Nanobody recognition of a Micromonospora DUF4304 domain-containing protein

Target sequence: MGDVRATYRAMLRDDIAPALRALGFSSRYSLPDPESWALLGFQSSRFNTSESLTFTVNLCAVSRLVWESRRREQGHLPEKPSPRTFYGHFVWSCRLGHVMPVDKDVWWNLDEDAEAKGVASEVVAAISAYGLPSLRERL

Starting nanobody sequence: EVQLVESGGGLVQPGRSLTLSCAASGFDFSIAEMGWYRQAPGKQRELVAAIPGSVTYYADSVKGRFTISRDNAKNSIYLQMNSLRPEDTALYYCAAGGGFGDLMYWGQGTQVTVSS

Folding the sequences together gives this model.
Amino acid sequence: MGDVRATYRAMLRDDIAPALRALGFSSRYSLPDPESWALLGFQSSRFNTSESLTFTVNLCAVSRLVWESRRREQGHLPEKPSPRTFYGHFVWSCRLGHVMPVDKDVWWNLDEDAEAKGVASEVVAAISAYGLPSLRERL
Amino acid sequence: EVQLVESGGGLVQPGRSLTLSCAASGFDFSIAEMGWYRQAPGKQRELVAAIPGSVTYYADSVKGRFTISRDNAKNSIYLQMNSLRPEDTALYYCAAGGGFGDLMYWGQGTQVTVSS
């Protein structure tokens, strides 16, 4: 049984990233669009151990015009929004579970290497069915 | 401002039970990960239990005896502590993380003392 952080990174690199690219996401999990930022990001729990890792998916979207206007006012803002940061209501932000039919905060858990492909499949299915349409509504 | 207020600590005999509560405010509780840490005198603070979303984690020393739960309607988490032992004596802290951002927030703690 190895370090689950290594398992998680490998799952993101080998199982999730290729599937999301096939769905139209860039390597940094943005949907290319000339007028909007639309992104997802993975967030691992602050309570993870070397033997158990829990994570979730964040979504965010904002027009590039609105984002750039705020960057001129607030010089510390990054080039593109982070799906891990709450910027206030001018950026639409949502946890993936809250756009799923369950409408709750959904997290996935890894506690051994053998589970990674199954977990990845569930996450990609949820993104494809619910995350991607929600982001596209915001474009 | 973020506030985490623990309650339910006290002095109990070995083998008895206690329920700790933590009331949270100042953030979106529905997307927060919540957990309980404890710190015994002279020891480092250690994670006891956590509940990101509905997924639960327990330290090996408390598995089968402690249960974490959350009630999003009351913005609260609970720690049911059964079969208490003297080594469970500690200051118990509520912690919140995993909202938007990387910050972890802490309560002031509630003392649990397990002694004859």

The site on this DUF4304 protein combines loop residues, including S45 to F47, P83 to F86, K104, D105 and W107, with strand residues such as T54, N58 and R95 and the helical H98. The nanobody meets it with all three CDR loops and part of its framework. Numbering is sequential along each chain and follows no antibody scheme. All structures and effects on binding described here are computed, not measured.

1. P52L replaces a CDR2 proline that rests against target T54 and W107. The design ranks lower than the starting nanobody, which remains the current lead. No reliable binding pose emerges, perhaps because the loop needs proline's rigidity or lacks room for leucine.

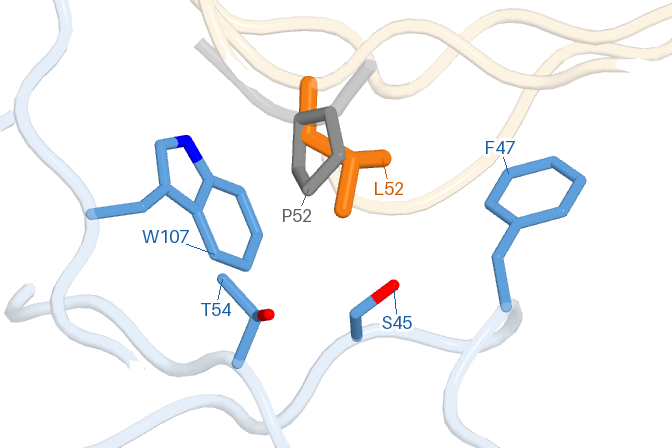
P52L is shown near target T54 and W107, with the old side chain in gray, the new one in orange and target residues in blue. The close-ups each come from a single predicted structure, whose polar contacts are dashed; a bond that most other predictions lack is treated as absent in the text.

2. G97A adds a methyl group to a CDR3 residue that only grazes target R46 and F47. Predicted affinity increases greatly, and this design becomes the current lead. The alanine sits against R46, probably filling a small gap while also restricting a flexible backbone.

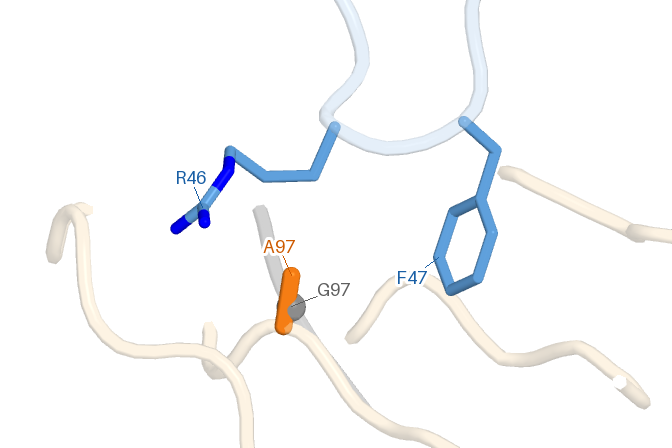
G97A is shown with target R46 and F47.

3. S54E changes a CDR2 serine in marginal contact with target D105. The design is expected to be a stronger binder, and the change is kept alongside G97A. Glutamate forms a salt bridge with target K104, suggesting that its length and charge recruit a partner that serine leaves unused.

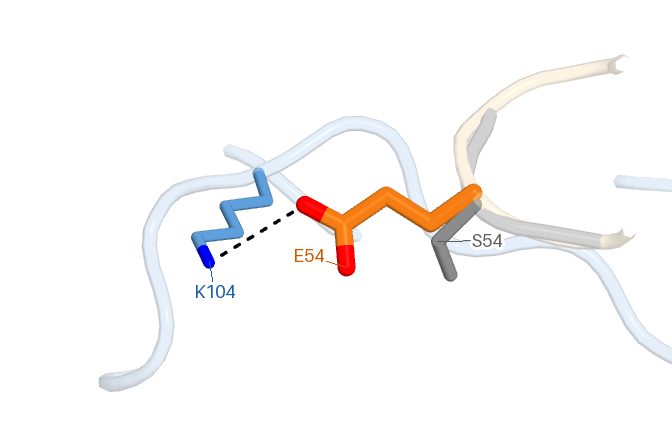
S54E is shown with target K104.

4. I31N alters a CDR1 isoleucine that lies against target R95 and D105 and hydrogen-bonds to R95 through its backbone. The design underperforms the current lead in silico. Asparagine retains the backbone bond and adds a hydrogen bond to target H98, but this apparently cannot repay the loss of isoleucine's packing.

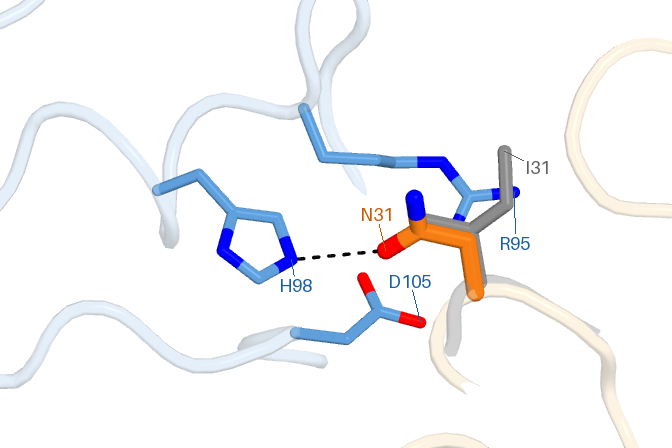
I31N appears among target R95, H98 and D105.

5. I31V/A50T shortens the same isoleucine and enlarges a CDR2 alanine that touches target F47. Predicted affinity decreases sharply. Valine keeps the R95 contacts but loses D105, while threonine still meets F47. Elsewhere, binder L47 parts from target F47, and binder F100 from target R84. Lost packing at position 31 and crowding at position 50 are both plausible causes, and this design cannot separate them.

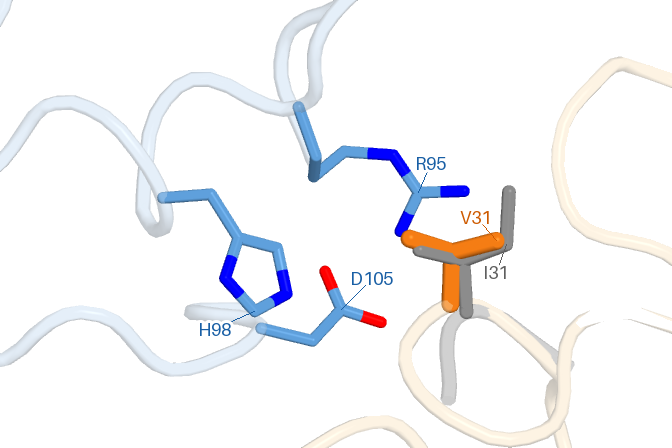
I31V is drawn with target R95, H98 and D105.

6. E33W replaces a CDR1 glutamate that fits against target S45, F47 and W107 and hydrogen-bonds to S45 and the R46 backbone. The design ranks far below the current lead. It yields no dependable pose, probably because the bulky indole cannot reproduce the carboxylate's hydrogen bonds in that space.

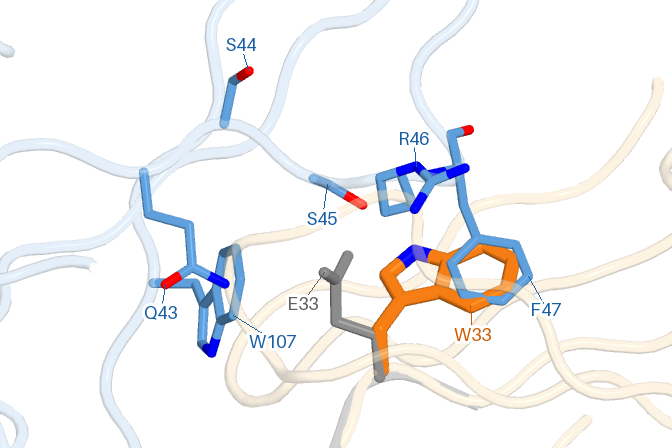
E33W is laid onto the earlier design's pose beside target S45, R46, F47 and W107.

7. V55G removes a CDR2 side chain that contacts target T54 and W107. The change is computed to be strongly unfavorable. Glycine makes no lasting contact, and binder P52, A95 and F100 lose their packing against target T54, F47 and R84, respectively. Although binder D102 gains a salt bridge to R84, the scattered losses suggest that valine helps seat the whole nanobody.

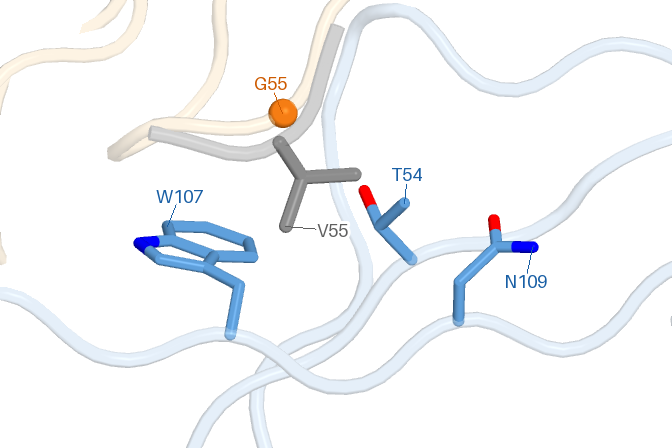
V55G is shown with target T54, W107 and N109.

8. F100R exchanges a CDR3 phenylalanine that touches target N58, R84, T85, F86 and S93. Predicted affinity is essentially unchanged, and the current lead stays. Arginine lies along N58 and R84 and hydrogen-bonds to S93, so a polar interaction may offset its narrower packing.

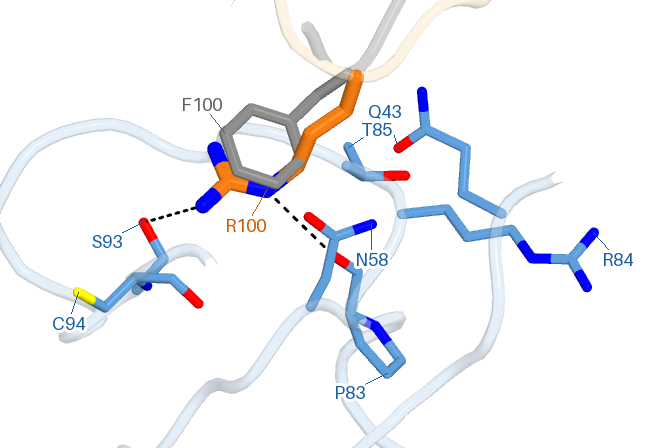
F100R appears with target residues including N58, R84, T85 and S93.

9. S30K lengthens a CDR1 serine that just brushes target H98 and D105. The design is expected to be a weaker binder than the current lead. Lysine settles against H98, but binder V55 loses contact with target T54. The long, charged side chain may shift the nanobody enough to disturb its fit elsewhere.

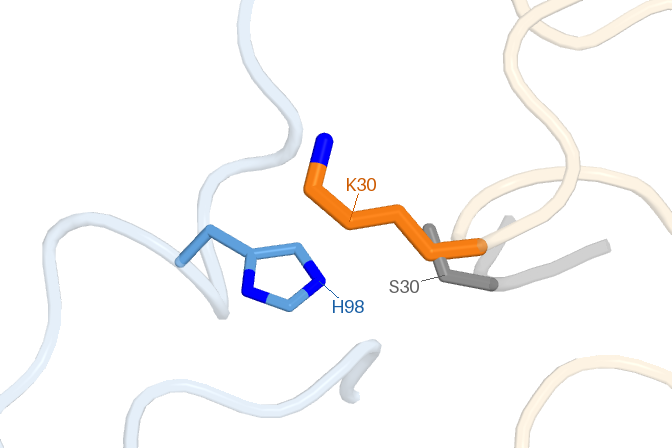
S30K is drawn beside target H98.

10. G98P/G101S replaces two CDR3 glycines, neither of which holds a persistent target contact in the current lead. The design outperforms that lead in silico, and both changes are carried forward. Each new residue makes a backbone hydrogen bond to target R46, as does binder L103, and S101 also pairs with the backbone of target R84. Binder F100 gains contact with target P83 and a bond between its backbone and that of target F86, while binder G99 loses its bond to target Q43. A less flexible loop may present its backbone better, though neither change can be credited alone.

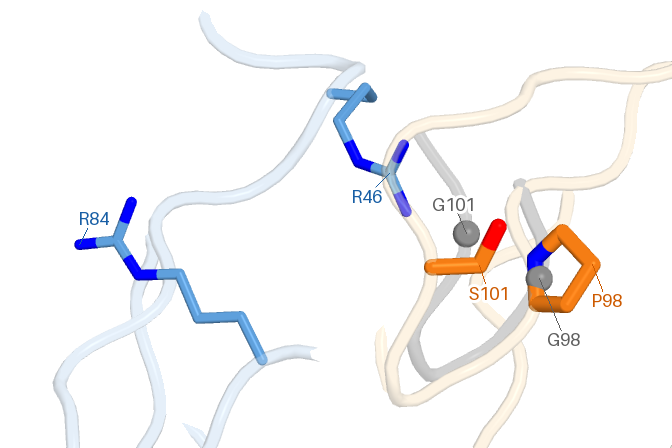
G98P/G101S is shown with target R46 and R84.

11. E33Y changes the CDR1 glutamate, which now has a salt bridge to target R46 in addition to its earlier contacts. Predicted affinity decreases steeply. As with tryptophan, no convincing pose is found, which supports the inference that this polar niche suits a carboxylate much better than an aromatic ring.

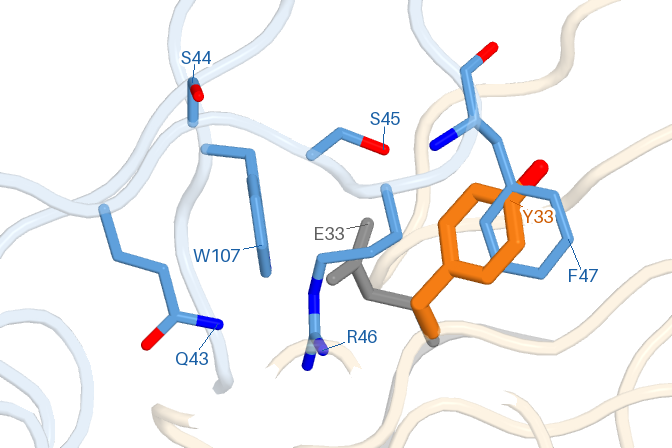
E33Y is superimposed on the earlier design's pose near target S45, R46, F47 and W107.

12. A50M extends the CDR2 alanine that abuts target F47. The change is computed to be unfavorable. Methionine still touches F47, and binder Y57 gains contact with target S52, but binder V55 leaves target T54 and binder L103 loses its bond to target R46. The extra bulk probably displaces neighboring parts of the interface.

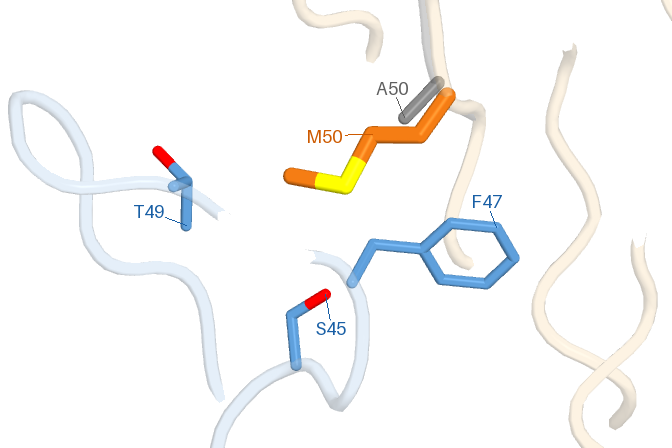
A50M appears with target S45, F47 and T49.

13. S30T adds a methyl group to the CDR1 serine at the fringe of target H98 and D105. The design ranks about level with the current lead and is not adopted. Threonine makes the same faint contacts, so this modest enlargement seems to matter little.

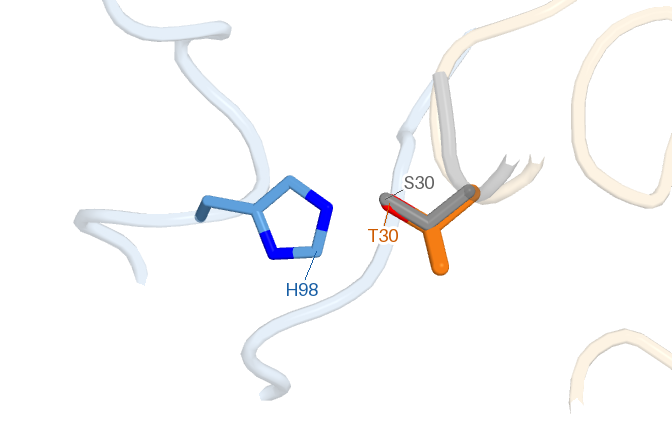
S30T is shown beside target H98.

14. I31K puts a positive charge in place of the CDR1 isoleucine that rests on target R95 and D105. The design ranks lower. Lysine keeps only the backbone bond to R95. Binder F100 trades contact with target P83 for R95, and binder S101 loses its bond to target R84. As with asparagine, lost packing is a likely cause, possibly compounded by repulsion from R95.

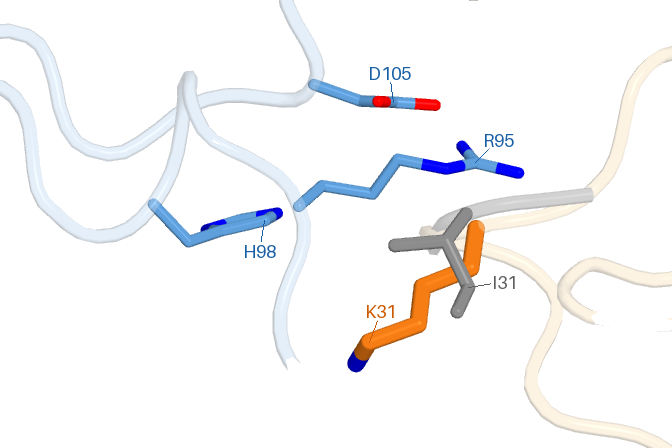
I31K is drawn among target R95, H98 and D105.

15. P98R replaces the CDR3 proline whose backbone hydrogen-bonds to target R46. Predicted affinity holds roughly steady, and the current lead is retained. Arginine finds no stable target contact, and binder L103 loses its bond to R46. The contacts do not explain why these losses cost so little, but proline itself appears dispensable.

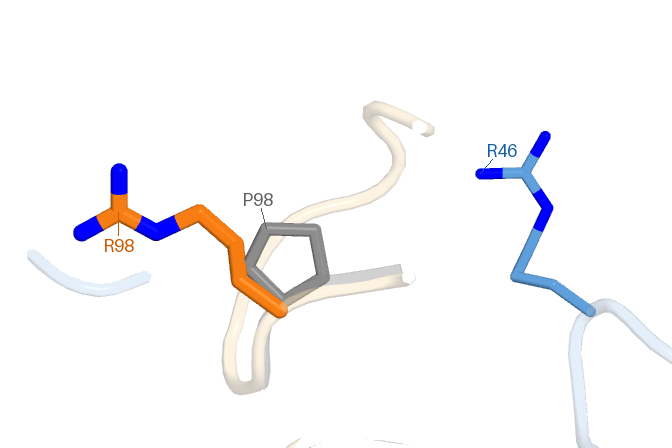
P98R is shown with target R46.

The best design overall is design 10, which carries S54E/G97A/G98P/G101S. It ranks far higher than the starting nanobody, and its interface is predicted with confidence.

Final sequence: EVQLVESGGGLVQPGRSLTLSCAASGFDFSIAEMGWYRQAPGKQRELVAAIPGEVTYYADSVKGRFTISRDNAKNSIYLQMNSLRPEDTALYYCAAAPGFSDLMYWGQGTQVTVSS

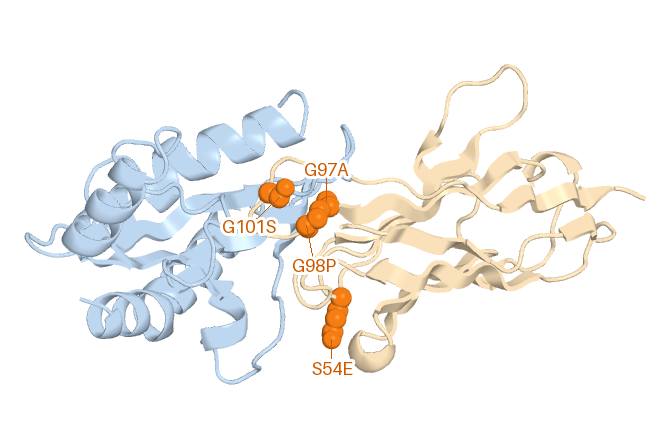
The whole final complex is shown with the target in pale blue, the binder in pale orange and the side chains that differ from the start as orange spheres.

The predictions favor a binder that fits closely around target R46 and F47. Binder Y37, L47, A50, A95 and M104 surround F47, alanine at position 97 lies against R46, and glutamate at position 33 supplies hydrogen bonds and a complementary charge. Beside this center, they favor nonpolar packing from binder I31, P52 and V55, and a glutamate at position 54 within reach of target K104. In CDR3, proline and serine together are preferred to glycines at positions 98 and 101, although arginine is tolerated at 98 or in place of F100.

On the same computed evidence, a binder should avoid aromatic rings at position 33, glycine at 55, leucine at 52, a bulky side chain at 50, and asparagine or lysine at 31. Position 30 is better left as serine or threonine than changed to lysine.